# Designing an antibody Fv against 50S ribosomal protein L30

The target, 50S ribosomal protein L30: MKDLKTALKDGKVTIGTSRTLKFLKLGKLKKVYTAVNCPSEIKDDIKHYSNLNEIPLVELKENNEEVGILCKKTFFISVLGI

The starting Fv, numbered sequentially along each chain: VH: QVQLQQSRAELARPGASVKMSCKASGYTFTKDDIQWVKQRPGQALEWIGYIIPIAGNTKNNQKFKDKATLTADKSSSTAYMQLSSLTSDDSAVYYCARYGSRGSYWGQGTTLTVSS VL: DIVLTQSPAILSVTPGDSVSLSCRASQSISDYLHWYQQRSHESPRLLITYASRLASGIPSRFSGNGSGTDFTLNINSVETEDFGMYFCQQDSKLPLTFGGGTKLEIK

Modelled complex:
Amino acid sequence: MKDLKTALKDGKVTIGTSRTLKFLKLGKLKKVYTAVNCPSEIKDDIKHYSNLNEIPLVELKENNEEVGILCKKTFFISVLGI
Amino acid sequence: QVQLQQSRAELARPGASVKMSCKASGYTFTKDDIQWVKQRPGQALEWIGYIIPIAGNTKNNQKFKDKATLTADKSSSTAYMQLSSLTSDDSAVYYCARYGSRGSYWGQGTTLTVSS
Amino acid sequence: DIVLTQSPAILSVTPGDSVSLSCRASQSISDYLHWYQQRSHESPRLLITYASRLASGIPSRFSGNGSGTDFTLNINSVETEDFGMYFCQQDSKLPLTFGGGTKLEIK
């Protein structure tokens, strides 16, 4: 995604389930992303709050390992925000 | 196991205020929001609002904006709702509930009776 | 506010019967419709999320369908523990709203 690539370059990505979900609940994100293998319980929370706060949700085709690589991290990443 | 333990039934007079509590256990309190719901006998459930414990911000139903004040204390894992300027229309059961896809864990309810 | 209209208000059945409960929204809510059960003197219990997904721990005799404005809760072969109130609830838009309920009672 163009927006995600730009945010990664600028270092303006919120990484990880807990922190991203917090910002999503507060309406402090422009867009939220989930890995294809994001656990369903977490995905449901993301869907719920993204809808209520009118924040676009993008479901990635990449799994959480591939998302970690995209973010140049040594750990798996299921949820991102910009 | 997740539990939400609500405070005891309240009896109040018109014009008074009451503060109810909802103590959470069995999960990390700041991971889920706490919503409040009103139920009068024979009437539909009414959503009052929710509090986001990690930040203390609230989202409120406009109908209850001047009636209910929602707060949370992270150190005691307890959410609170204060109802002000009580009238007989405030007589109801009030539920707190943990919200999100991890199910709707509900407290047992607190009955408020407002009588003159 | 989005109004949810449930019908019928009362459903009297014998255990073993199969029933359908209706919930109609005043405007499209896509699949943002959830079903709750409330037994006498108990708190609400989540049955169905997103119109058709069975909540964790809920027996498979419960199912849901619908999208947009018309939604149905199905109970296949009602058991004695199923009697009580059933509410639909939407979270498509704030404020969250509930239907008026359907009472499922023993005939």

Every structure and binding effect described here is a computational prediction, not a measurement.

## VL Y50→W

VL Y50, in CDR-L2, packs against target D44 and K47 and hydrogen-bonds to the D44 backbone. Is complex formation favoured or disfavoured by tryptophan here?

Favoured, the prediction says, and this mutant becomes the parent. W50 gives up the hydrogen bond but reaches target H48 as well as D44 and K47. Its broader ring probably covers more of the helix.

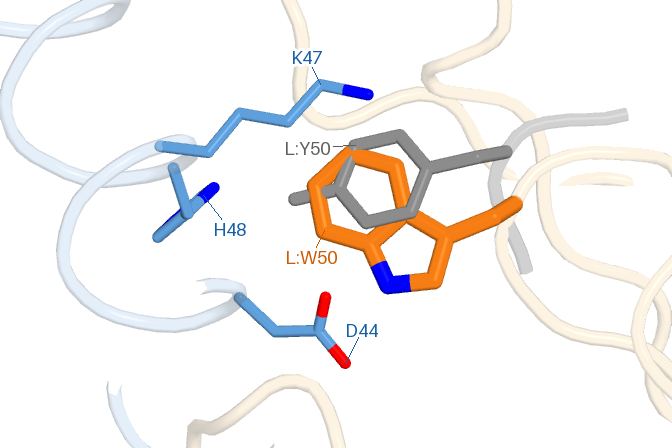
VL Y50→W beside target D44, K47 and H48, with the old side chain gray, the new one orange and target residues blue. Here and below, any dashes link polar atoms that lie close in one sampled model; only those that persist from model to model count as bonds in the text.

## VL D31→V

VL D31, in CDR-L1, forms a salt bridge with target K47. Does valine favour binding or disfavour it?

Neither, by prediction, so the parent stays. V31 finds no lasting contact. The bridge may be worth little, or new packing elsewhere, on target H48 and L52, may offset its loss.

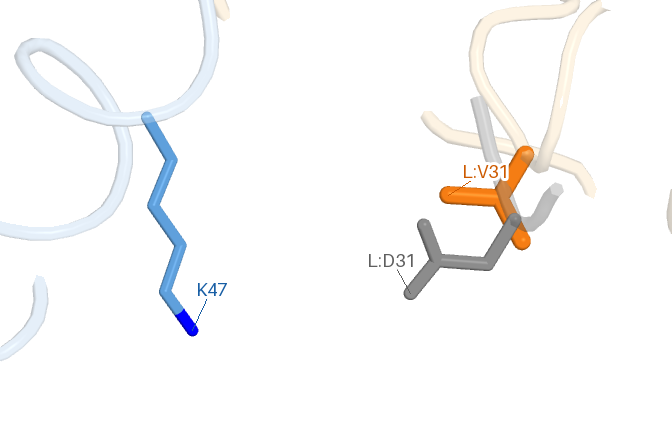
VL D31→V with target K47.

## VH I54→V

VH I54, in CDR-H2, rests against target K22. Is trimming it to valine worth it?

Not for binding; little change is expected, and the parent is kept. V54 still reaches K22, so the extra carbon seems dispensable.

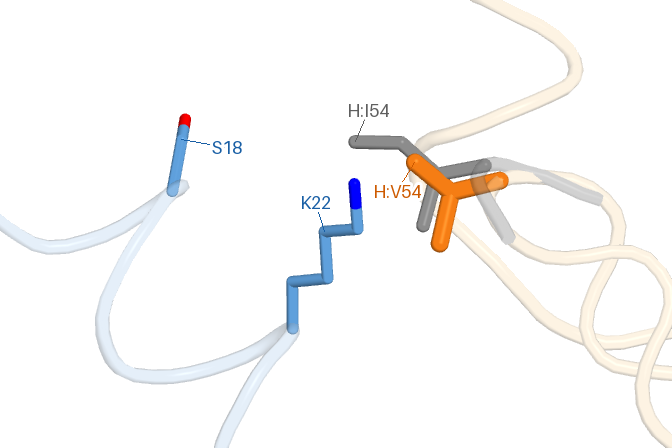
VH I54→V with target S18 and K22.

## VL Y32→D

VL Y32, in CDR-L1, lies against target K47 and N51 and hydrogen-bonds to the K47 backbone. Does aspartate weaken or strengthen binding?

It greatly weakens predicted binding and is dropped. D32 only grazes those residues. It may pay the cost of shedding water from a charge without gaining a salt bridge.

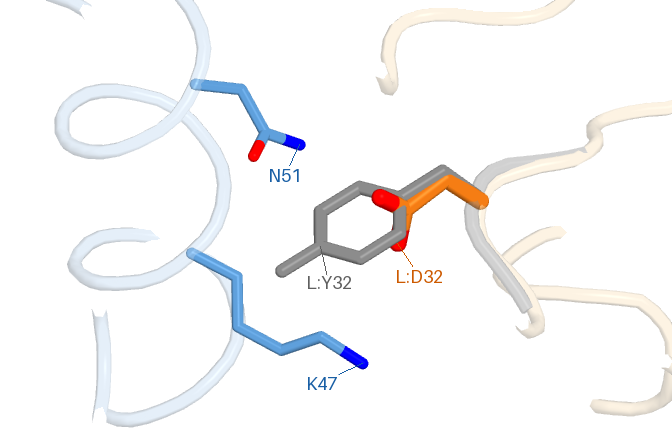
VL Y32→D with target K47 and N51, the old binder laid onto the new pose.

## VL W50→F

VL W50 covers target D44, K47 and H48. Would phenylalanine hurt or help binding?

It hurts, in the prediction, so tryptophan stays. F50 touches the same three residues, which suggests that the size of the ring, or perhaps its NH group, matters beyond simply reaching them.

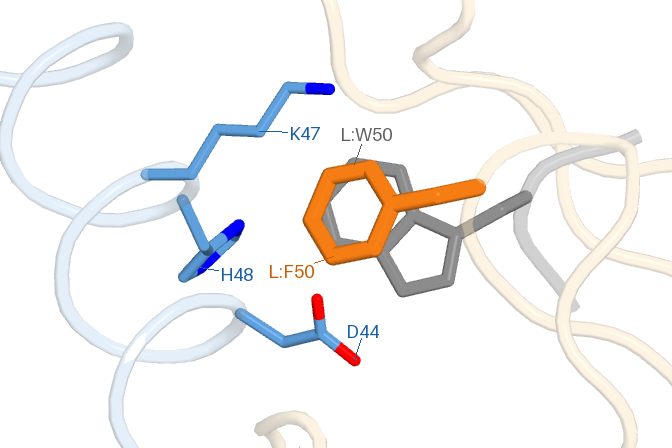
VL W50→F with target D44, K47 and H48.

## VL L94→F

VL L94, in CDR-L3, sits against target L52. How is binding affected by phenylalanine?

Hardly at all, as modelled, and the parent stands. F94 also leans on L52, so either hydrophobic side chain appears to serve.

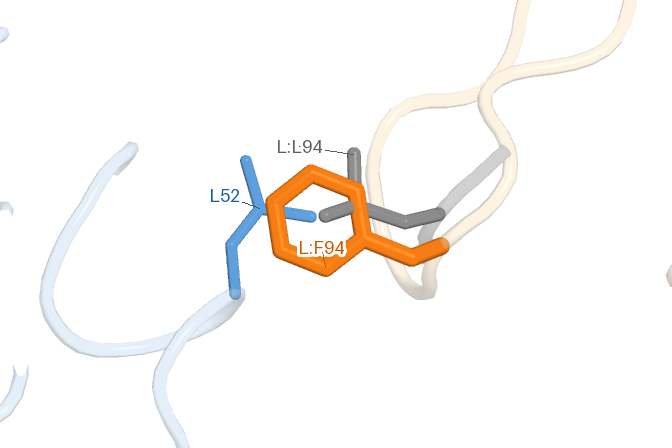
VL L94→F with target L52.

## VH R102→D

VH R102, in CDR-H3, packs against target E41 and forms salt bridges with E41 and D45. Is complex formation favoured or disfavoured by aspartate?

Strongly disfavoured, according to the prediction, and the edit is discarded. Both bridges vanish and D102 sits near E41, probably replacing attraction to this acidic patch with repulsion.

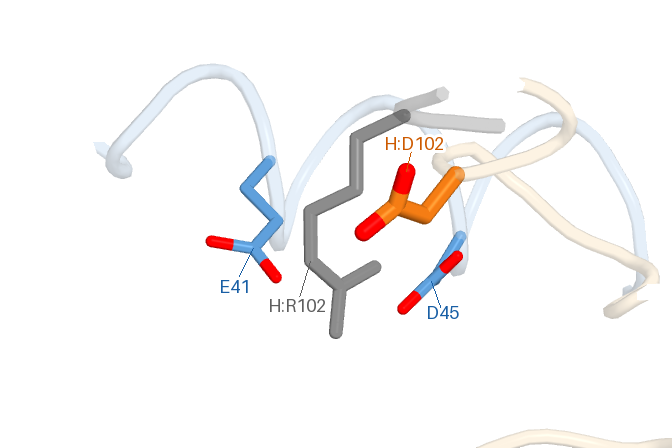
VH R102→D with target E41 and D45.

## VL R53→Y

VL R53, in CDR-L2, forms a salt bridge with target D44. Does tyrosine favour binding or disfavour it?

It is predicted to disfavour it heavily, so arginine remains. This mutant's placement is too uncertain for contacts to be read, though losing the charge that pairs with D44 is a plausible cause.

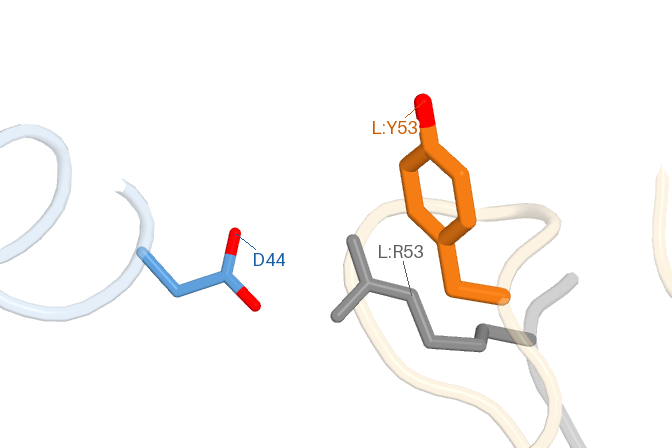
VL R53→Y with target D44.

## VL Y32→S

The parent's VL Y32 packs against target K47 and N51 and bonds to the K47 backbone. Is serine worth trying?

Not for binding, which is expected to stay about level; the parent is unchanged. S32 only brushes N51, and the Fv shifts, with VH D33 trading its salt bridge to target K25 for a hydrogen bond to H48. The ring thus seems replaceable, pointing to charge as aspartate's likely problem.

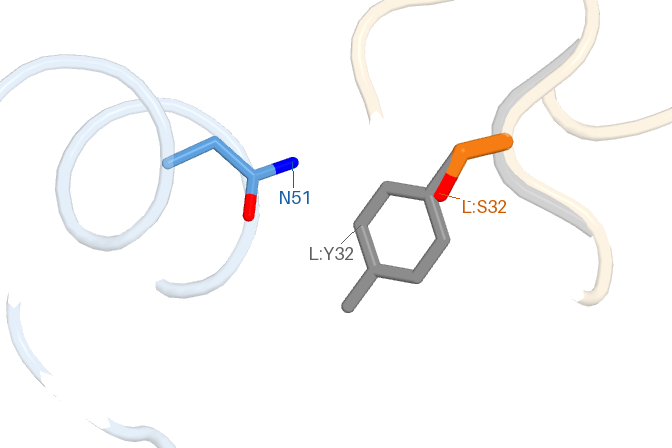
VL Y32→S with target N51, the old binder laid onto the new pose.

## VL S92→Q

VL S92, in CDR-L3, hydrogen-bonds through its backbone to target N51. Does glutamine weaken or strengthen binding?

It weakens computed binding and is set aside. Q92 keeps the backbone bond, and although VH N57 loses touch with target L26, the contacts offer no clear explanation.

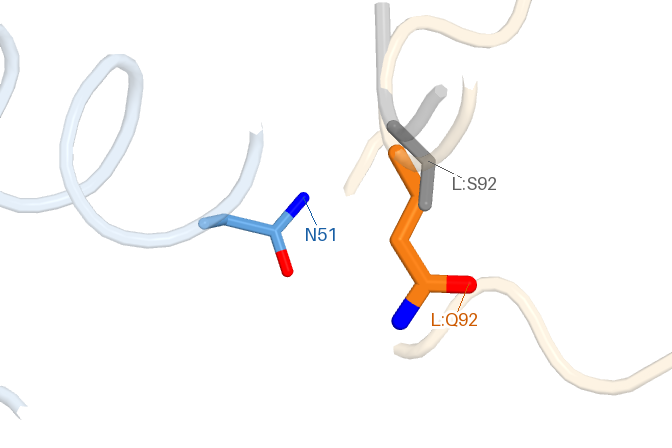
VL S92→Q with target N51.

## VH I52→L

VH I52, in CDR-H2, packs against target K25. Would leucine hurt or help binding?

Neither, the prediction suggests, so isoleucine stays. L52 of VH still meets K25 while the Fv shifts, exchanging the VH D33 salt bridge for hydrogen bonds elsewhere. These changes may roughly cancel.

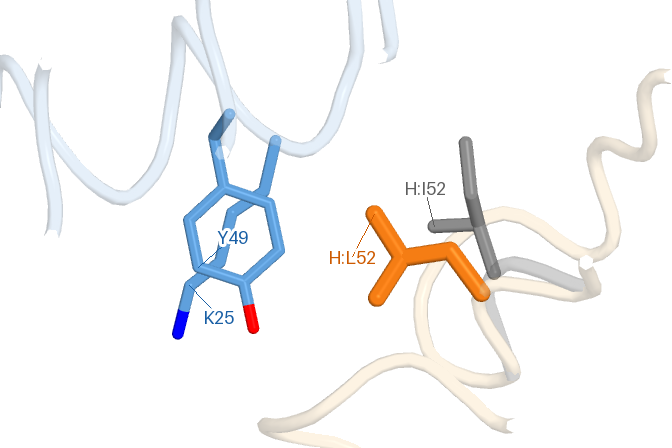
VH I52→L with target K25 and Y49, the old binder laid onto the new pose.

## VL R53→M

VL R53 pairs with target D44 in the parent. How is binding affected by methionine?

Very negatively, as predicted, and the edit is not kept. M53 is long and flexible like arginine, yet holds no stable contact. Together with the tyrosine mutant, this suggests that the positive charge is what counts.

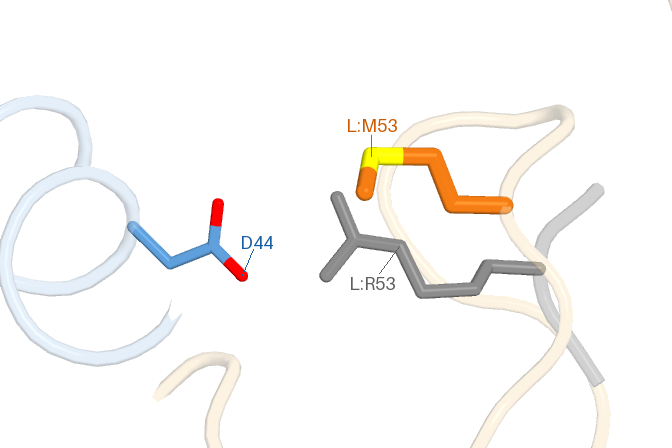
VL R53→M with target D44.

## VL D91→R

VL D91, in CDR-L3, packs against target H48 and hydrogen-bonds to it. Is complex formation favoured or disfavoured by arginine?

Favoured, by prediction, and this mutant, which retains VL W50, is the new parent. R91 still bonds to H48 and adds a backbone hydrogen bond to target N51. The Fv shifts, and VH D33 leaves target K25 for H48. Similar shifts brought no gain in earlier mutants, so the new bond or the changed charge may be responsible.

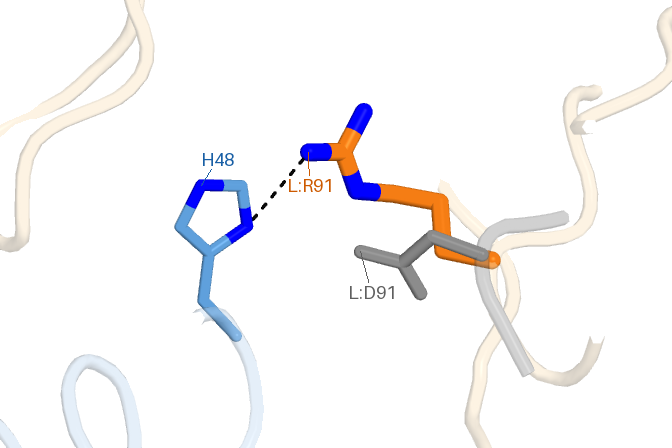
VL D91→R with target H48, the old binder laid onto the new pose.

## VL L94→E

In this parent, VL L94 lies against target L52 and E54. Does glutamate favour binding or disfavour it?

It sharply disfavours modelled binding, so leucine stays. E94 scarcely reaches L52, and two hydrogen bonds disappear, from VL R91 to target H48 and from VH Y50 to target N53. An acid probably suits neither the nonpolar L52 nor the like-charged E54.

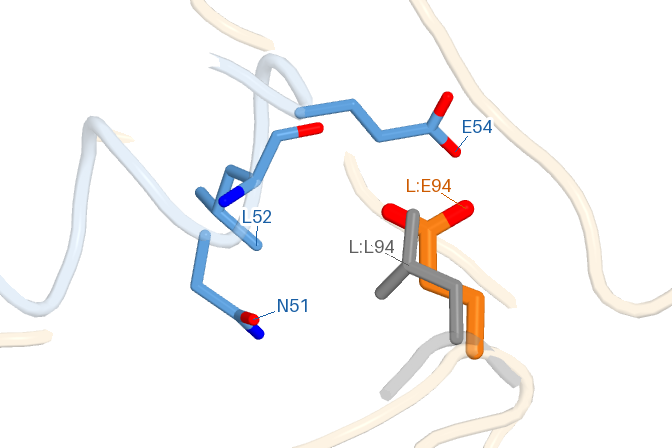
VL L94→E with target N51, L52 and E54.

## VH D32→S

VH D32, in CDR-H1, makes only glancing contact with target Y49. Is serine worth it?

Probably, yes: a gain in binding is predicted, and the edit is kept. S32 has just as little contact, but VH Y99 now packs against target D45 and hydrogen-bonds to it. The benefit may be indirect, from removing an acid that lay near D45 in earlier poses.

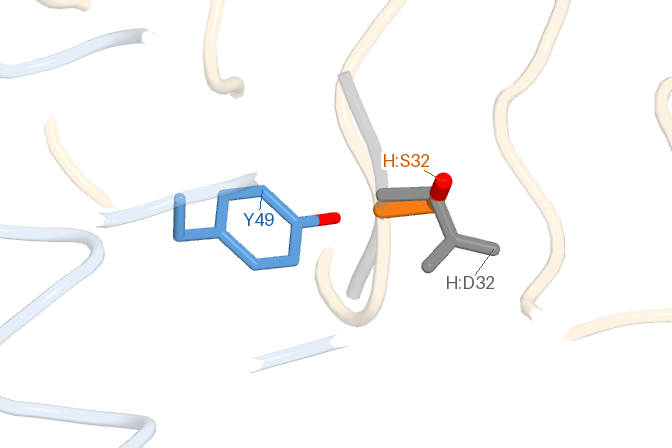
VH D32→S with target Y49.

## The resulting design

The best design combines VL Y50→W, VL D91→R and VH D32→S. It is predicted to bind far better than the starting Fv, with a confidently modelled interface.

Its sequence: VH: QVQLQQSRAELARPGASVKMSCKASGYTFTKSDIQWVKQRPGQALEWIGYIIPIAGNTKNNQKFKDKATLTADKSSSTAYMQLSSLTSDDSAVYYCARYGSRGSYWGQGTTLTVSS VL: DIVLTQSPAILSVTPGDSVSLSCRASQSISDYLHWYQQRSHESPRLLITWASRLASGIPSRFSGNGSGTDFTLNINSVETEDFGMYFCQQRSKLPLTFGGGTKLEIK

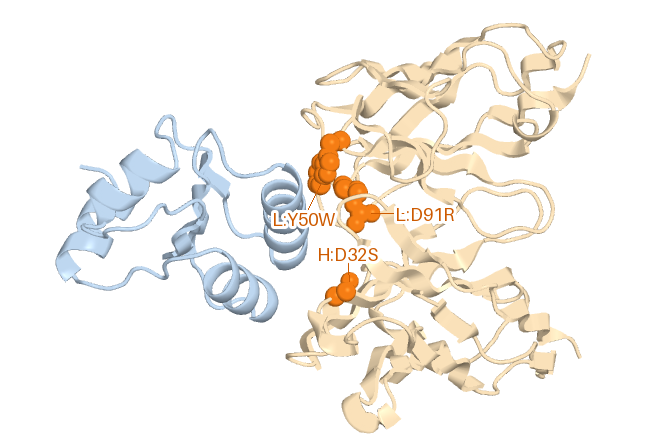
The whole final complex, with the target pale blue, the binder pale orange and side chains that differ from the start as orange spheres.

## What this target wants

The interface centres on the target's helical stretch from E41 to N53. At its acidic end, the predictions favour positive partners: VH R102 for E41 and VL R53 for D44. In the middle, they favour a broad tryptophan at VL 50 over D44 and K47, and arginine at VL 91 beside H48 and N51, with VH D33 and Y99 also engaging H48 and Y49. At target L52, they favour a hydrophobic VL 94, either leucine or phenylalanine.

Serine is preferred to glutamine at VL 92 and to aspartate at VH 32. Conservative edits at VH 52 and 54 change little, as do valine at VL 31 and serine at VL 32. The predictions argue most strongly against removing the charge at VL 53 or placing an acid at VH 102, VL 32 or VL 94.